Side-chain replacements in a minibinder for a Salvia divinorum cochaperone

The target is cochaperone protein, variant 2, from Salvia divinorum.

Target sequence: MASSDLERKAKEAFIDDHFELAVDLYTEAIALSPTAAELFADRAQANIKLRSFTGVYWLGPAVVNKAVADANKAIELDHSMSKAYLRKGQGRRTPTQMTHRKSRE

Starting binder sequence: DEERRARRRGKIIFLEFLLEEIEEHPEFSGLVGIVENLIAELEAFEDDDDVDDAEVERIFNEGLAELDRKMREIERRAAA

Predicted structure:
């Protein structure tokens, strides 16, 4: 299965609130395209959603380290793409939505 | 120095993701300001070579610990 197909399925899983599946599919997509910065940012978001969705908001080292590591990797791979990750919606906002933007400028 | 800025920026991006998640939950609306203040504090240090990386790490971790305590309290009340 191509990385773009896995990414599409991961986004569908994310929209359907299947965050564990989304993390798995993003991980498979990353294995096929390890330089695609947006996949790392998307996996970080899916992991945050997974903890929130299960009602476990414990900001313990495990979840923070994984999400921060993915965010670091995304920025390392594409400095310009980091803004796009903040715009990507799981269906609840447009790709160009401008919430809390001025601190990023 | 590029690696240092990336590490600091990664923390900021994580907090931006966390803020978006918090904003989706009305029960956590009182935490938005805490996250915004933490983001602003880290942004002030992003390119500041005089600030030690350990100090940035401390500020980040202390802010997360405060958020964690408040989130646990909110969930504890909801679970009771």

All structures and outcomes here are computed predictions, not experimental measurements.

The first trial makes the replacement F17V in the starting binder, our initial reference. Phe17, on the binder's first helix, lies against target Ala41, Ala44, Gln45, Ile48, Tyr85 and Leu86. In summary, F17V is a predicted setback. The model finds no reliable placement for the variant, probably because valine is too short to fill the hydrophobic space the ring occupies.

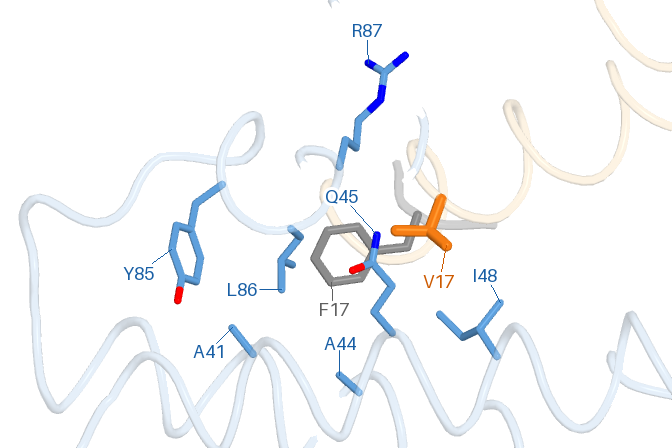
F17V near target Ala44, Ile48 and Tyr85, with the old side chain gray, the new one orange and target residues blue. The close-ups each come from a single predicted structure, whose polar contacts are dashed; the description keeps to bonds found in a majority of the models.

The next trial is I13M+A40D+L64V+D68S. Binder Ile13 touches target Ala71, Ile75 and Leu86, while binder Ala40 has no steady partner. On the third helix, Leu64 meets target Val64 and Asp68 meets target Leu59. The set appears to improve predicted binding and becomes the reference. Met13 keeps target Ala71 and Ile75 and reaches Met81, Ser82 and Tyr85, and binder Val64 and Ser68 both touch target Leu59. Methionine's flexible reach may help, as may removing a charge beside a leucine, but the effects cannot be separated.

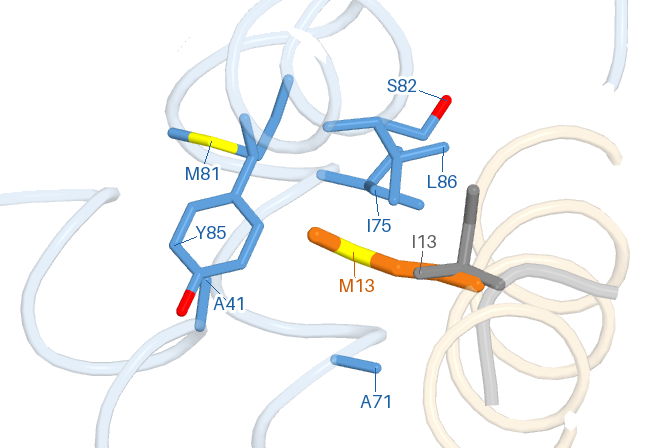
I13M among target Ala71, Ile75, Met81 and Tyr85.

In G10Q+H25N+V32D, binder Gly10 grazes target Ala71, Asn72 and Ile75, His25 hydrogen-bonds to target Ser52, and Val32 has no lasting target contact. The likely effect is that predicted binding gets much weaker. No dependable complex emerges. Glutamine may not fit where glycine faces the target, and aspartate could destabilize the binder's second helix.

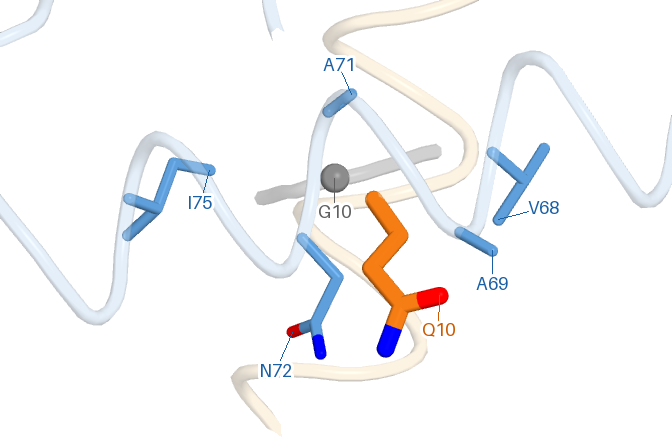
G10Q facing target Ala71, Asn72 and Ile75.

M13S+F17Y+L67R changes the binder's Met13, which lies by target Ile75 and Tyr85, Phe17, by target Ile48 and Tyr85, and Leu67, which brushes target Leu59. According to the structural model, the set greatly decreases binding. The variant cannot be placed with confidence. All three replacements add polarity at hydrophobic contacts, a plausible shared cause.

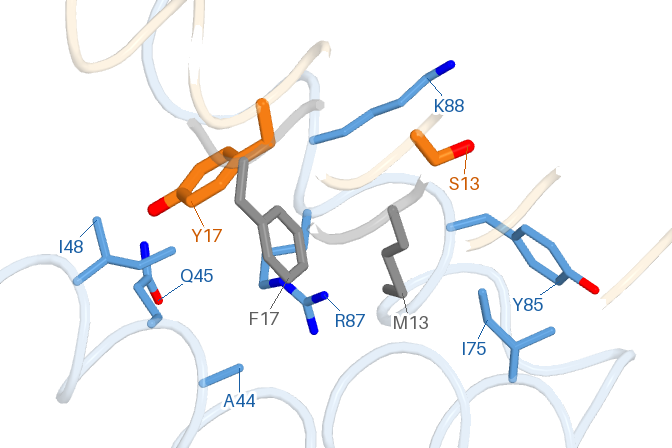
F17Y and M13S near target Ile48, Ile75 and Tyr85.

Next comes R9Q+L19P+F60W. Binder Arg9 rests on target Ile75 and hydrogen-bonds to the backbone of target His79. Binder Leu19 has no steady partner, and Phe60 covers target Val64 and Val68. Our computational screen predicts that the set weakens binding. Gln9 keeps the packing but not the hydrogen bond, and Trp60 keeps both valines. Pro19 may also contribute, since proline lacks the backbone hydrogen needed in the middle of a helix.

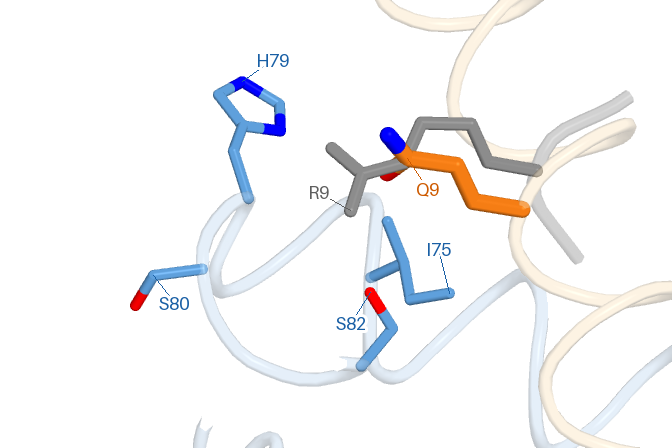
R9Q beside target Ile75 and His79.

In F14M+M71G+E75Q, binder Phe14 contacts target Ile48, Val64, Ala67 and Val68. Binder Met71 sits on the target loop at Trp58 and Leu59, and Glu75 skims target Gly55 and Trp58. One would expect this variant to bind more weakly than the reference. Met14 loses target Val64, Gly71 hardly reaches the loop, and Gln75 gains a hydrogen bond to the backbone of target Gly55. Glycine is a reasonable suspect, as it removes packing and loosens a helix.

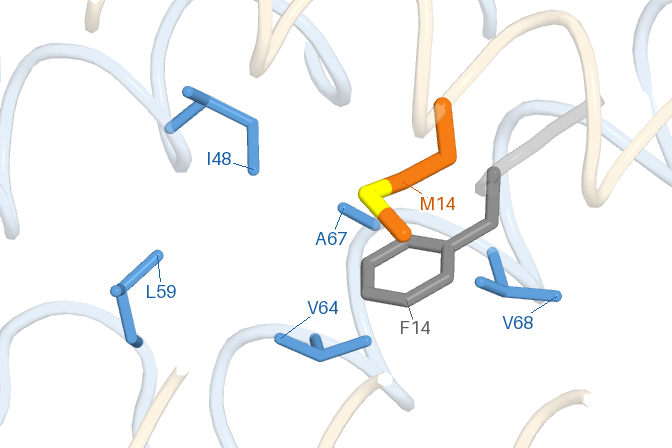
F14M near target Ile48, Val64, Ala67 and Val68.

G10L alone replaces the binder glycine that lightly touches target Ala71, Asn72 and Ile75. In summary, this is a large predicted setback. No credible binding arrangement remains. Together with the glutamine trial, this suggests that the helices approach too closely here to admit a long side chain, whether polar or hydrophobic.

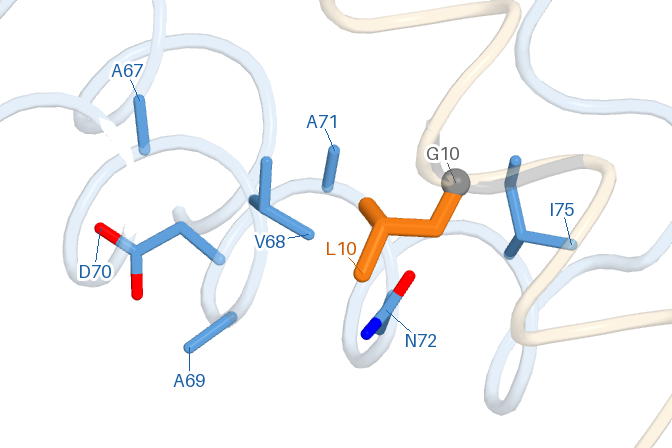
G10L laid onto the earlier design's pose, by target Ala71, Asn72 and Ile75.

G10A+E16Q+H25K changes the same glycine, along with binder Glu16, which lies on target Leu86, and His25, which hydrogen-bonds to target Ser52. The set appears to improve predicted binding and is the new reference. Ala10 nestles against target Ala71 and Asn72, Gln16 retains its contact, and Lys25 only grazes the serine. A methyl group plausibly fills a gap too small for leucine while steadying the helix, though the gain belongs to the whole set.

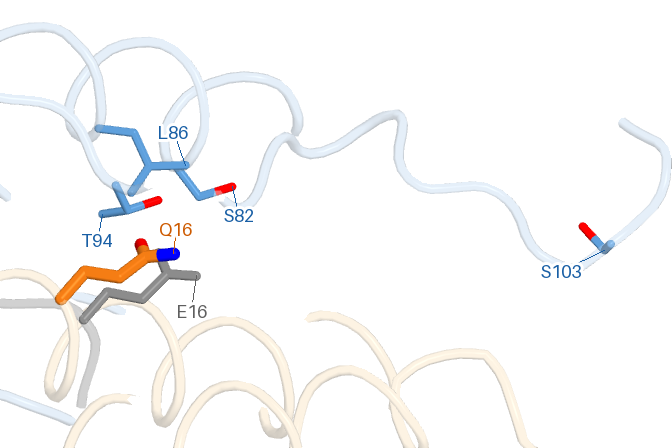
E16Q near target Ser82 and Leu86.

In A6P+R9L+D52S, binder Ala6 brushes target Asn72, Ile75 and Glu76, Arg9 now hydrogen-bonds to target Ser82, and Asp52 sits in a loop without steady target contact. The likely effect is that predicted binding gets stronger, so all three are carried forward. Pro6 and Ser52 leave their positions' contacts unchanged. Leu9 settles against target Ile75, Ser82 and Leu86, and binder Ile12 also reaches that leucine. Better hydrophobic coverage is a possible explanation.

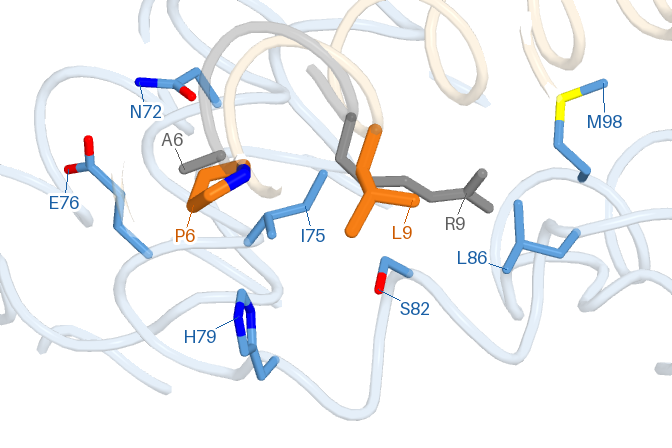
R9L and A6P near target Asn72, Ile75, Ser82 and Leu86.

A10Y+F14L+E20W alters the binder's Ala10, set against target Ala71 and Asn72, Phe14, against target Ile48, Val64, Ala67 and Val68, and Glu20, which just reaches target Gln45. According to the structural model, binding decreases sharply. The model settles on no trustworthy complex. Tyrosine at binder position 10 is the likeliest cause, given that leucine alone seems too large there.

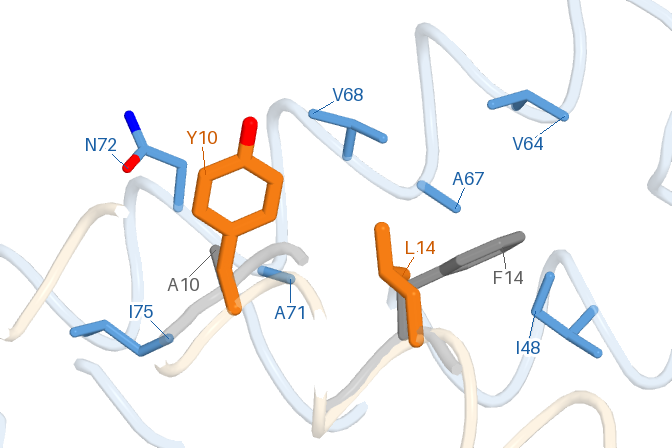
F14L and A10Y near target Ile48, Val68, Ala71 and Asn72.

In F17Y+E20Y+M71I, binder Phe17 touches target Ala44, Gln45, Ile48 and Tyr85, Glu20 skims target Gln45, and Met71 lies on target Trp58 and Leu59. Our computational screen predicts weaker binding. Tyr17 keeps the ring's contacts and adds a hydrogen bond to the backbone of target Ala41. Tyr20 grazes target Arg92, and Ile71 loses target Trp58. The new bond may not repay the cost of burying a hydroxyl, or the lost tryptophan contact may matter more.

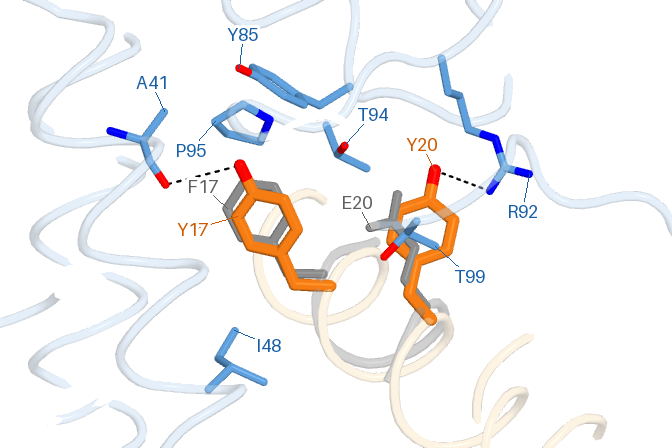
F17Y and E20Y near target Ala41, Ile48, Tyr85 and Arg92.

Now take L9N+Q16I+E43I+E46W. Binder Leu9 contacts target Ile75, Ser82 and Leu86. Binder Gln16 and Glu43 now hydrogen-bond to the target backbone at Tyr85 and Arg87, respectively, while Glu46 has no steady partner. One would expect the variant to bind about as tightly as the reference, which is retained. Asn9 keeps only target Ser82, and both backbone bonds disappear. However, Ile16, Ile43 and Trp46 pack along the target between Tyr85 and Gln90, so gains and losses may cancel.

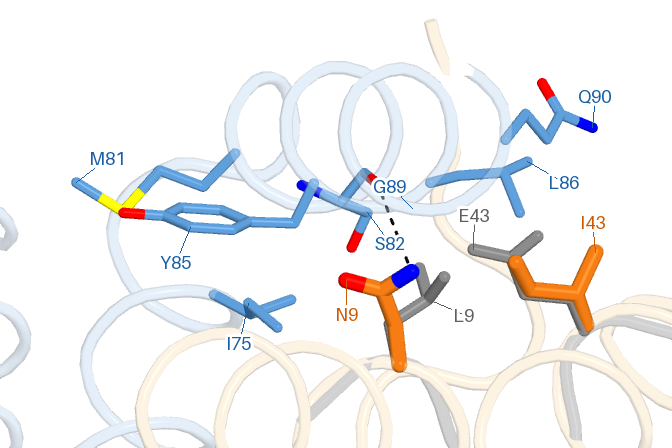
E43I and L9N near target Ile75, Ser82, Leu86 and Gly89, with the old binder laid onto the new pose.

In M13Q+E23F+D40R+E46K, binder Met13 sits among target Ala41, Ala71, Ile75, Met81 and Tyr85, and Asp40 now forms a salt bridge with target Arg87. Binder Glu23 and Glu46 have no lasting partners. In summary, the set is a large predicted setback. The binder shifts, Gln13 retains only target Ala71 and Tyr85, and the salt bridge is gone. A polar amide probably suits this hydrophobic pocket poorly, and new positive charges may repel the target's arginine.

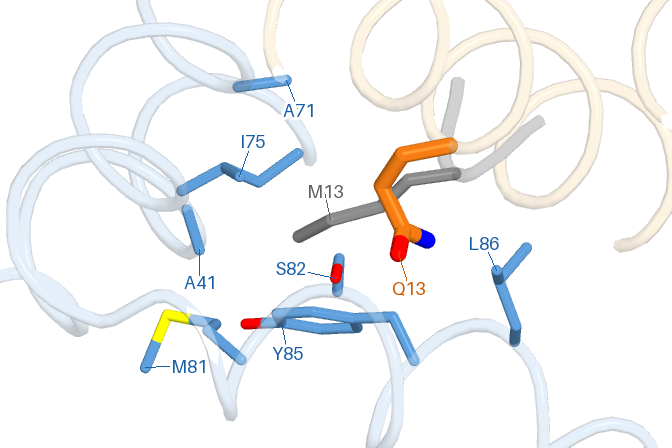
M13Q among target Ala71, Ile75, Met81 and Tyr85.

F14A removes the binder ring that contacts target Ile48, Val64, Ala67 and Val68. It appears to improve predicted binding and becomes the reference. Ala14 touches only target Ala67 and Val68. Elsewhere, binder Phe17 trades target Ile48 for Ala41, Leu67 packs against target Leu59, and Lys25 bonds to the backbone of target Ser52. Removing bulk may let the binder seat better. Methionine and leucine at this position remain fairly bulky and came with other replacements, so they do not contradict this reading.

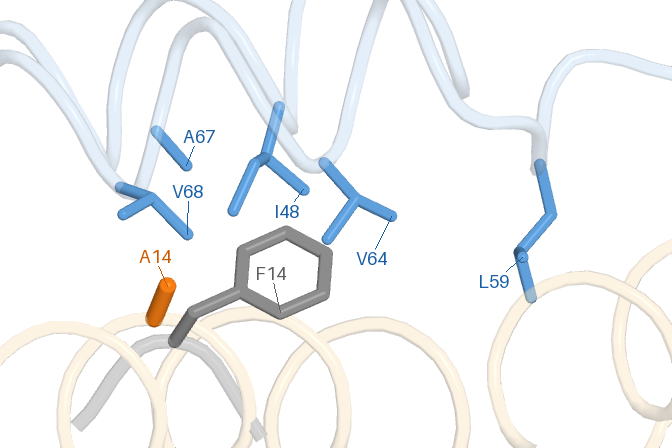
F14A beside target Ile48, Val64, Ala67 and Val68.

In L18F+F60L+R76A, binder Leu18 rests on target Trp58 and Leu59, Phe60 covers target Val64 and Val68, and Arg76 brushes target Tyr57. The likely effect is that predicted binding gets much weaker. Phe18 exchanges target Trp58 for Val64, Leu60 scarcely reaches the valines, and Ala76 has no steady contact. Any of these losses could contribute.

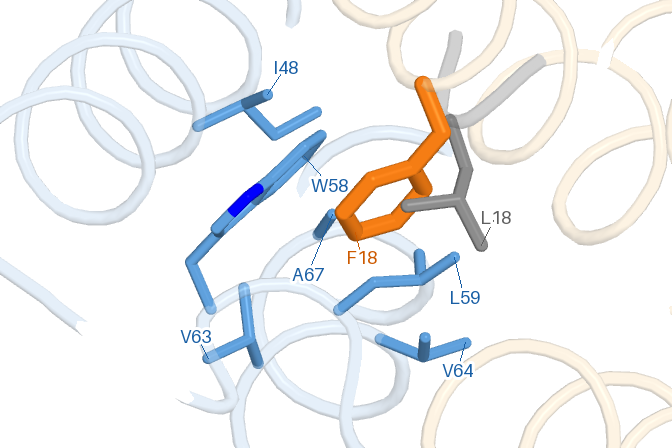
L18F near target Trp58, Leu59 and Val64.

I12V+L67I+R76A changes the binder's Ile12, on target Leu86, Leu67, on target Leu59, and Arg76, at the edge of target Tyr57. According to the structural model, the set greatly decreases binding. Val12 and Ile67 keep their partners and Ala76 loses only a slight contact, so the contacts do not explain so large a drop.

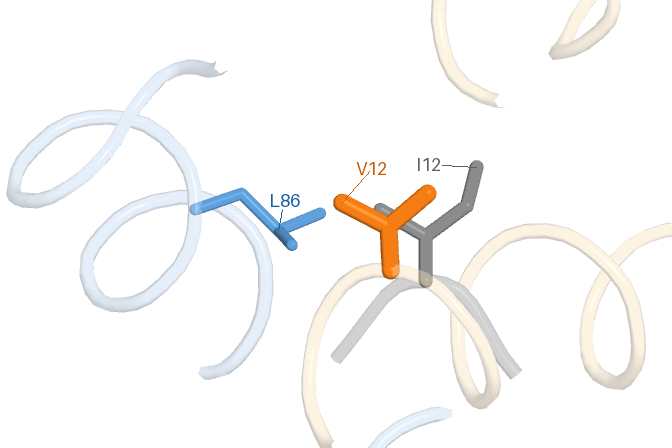
I12V beside target Leu86.

L18F alone replaces the binder leucine lying on target Trp58 and Leu59. Our computational screen predicts much weaker binding. Phe18 again keeps target Leu59 and swaps Trp58 for Val64. This replacement is thus sufficient for a large predicted loss, perhaps because a rigid ring cannot follow the loop's shape as leucine does.

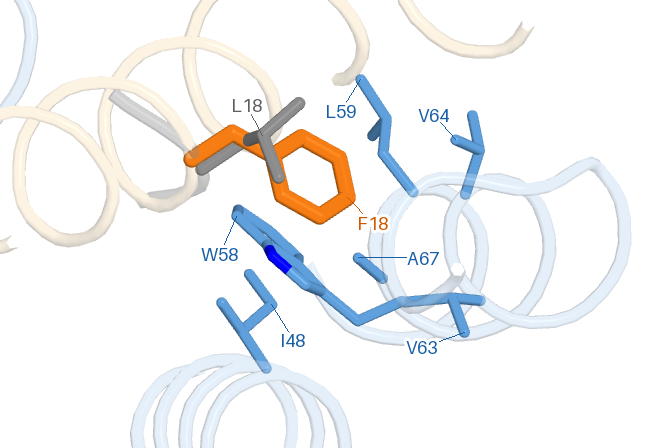
L18F among target Ile48, Trp58, Leu59 and Val64.

The best design overall is the reference established by F14A. It carries A6P+R9L+G10A+I13M+F14A+E16Q+H25K+A40D+D52S+L64V+D68S, has a confidently modelled interface, and is predicted to bind far better than the start.

Final binder sequence: DEERRPRRLAKIMALQFLLEEIEEKPEFSGLVGIVENLIDELEAFEDDDDVSDAEVERIFNEGVAELSRKMREIERRAAA

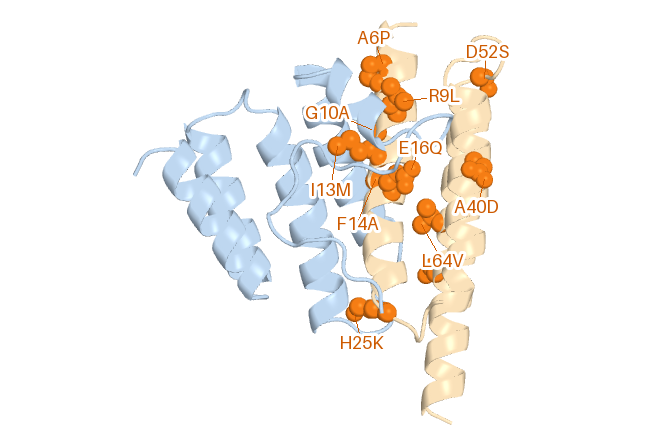
The whole final complex, with the target pale blue, the binder pale orange and side chains that differ from the start as orange spheres.

The predictions favor a first helix that alternates small and large hydrophobic side chains. Binder positions 10 and 14 do best with alanine, facing the target helix from Ala67 to Asn72. Between and beyond them, Met13 reaches target Ile75 and Tyr85, and Phe17 fits against target Ala41, Ala44, Gln45 and Tyr85. Binder Leu18 suits the target's Trp58 and Leu59, with Met71 covering the same loop and Phe60 covering target Val64 and Val68. Single replacements support the choices at binder positions 14, 17 and 18 and the size limit at 10, while the rest is inferred from combined trials.

Around this core, the modelled interface uses binder Leu9 and Ile12 against target Leu86, and salt bridges from binder Glu21 and Glu24 to target Lys49 and from binder Asp40 to target Arg87, although none is tested alone. The predictions disfavor large side chains at binder position 10, valine at 17 and phenylalanine at 18, and, less certainly, polar residues at 13 and glycine at 71. Above all, they favor matching each side chain's size to its space over simply adding contacts.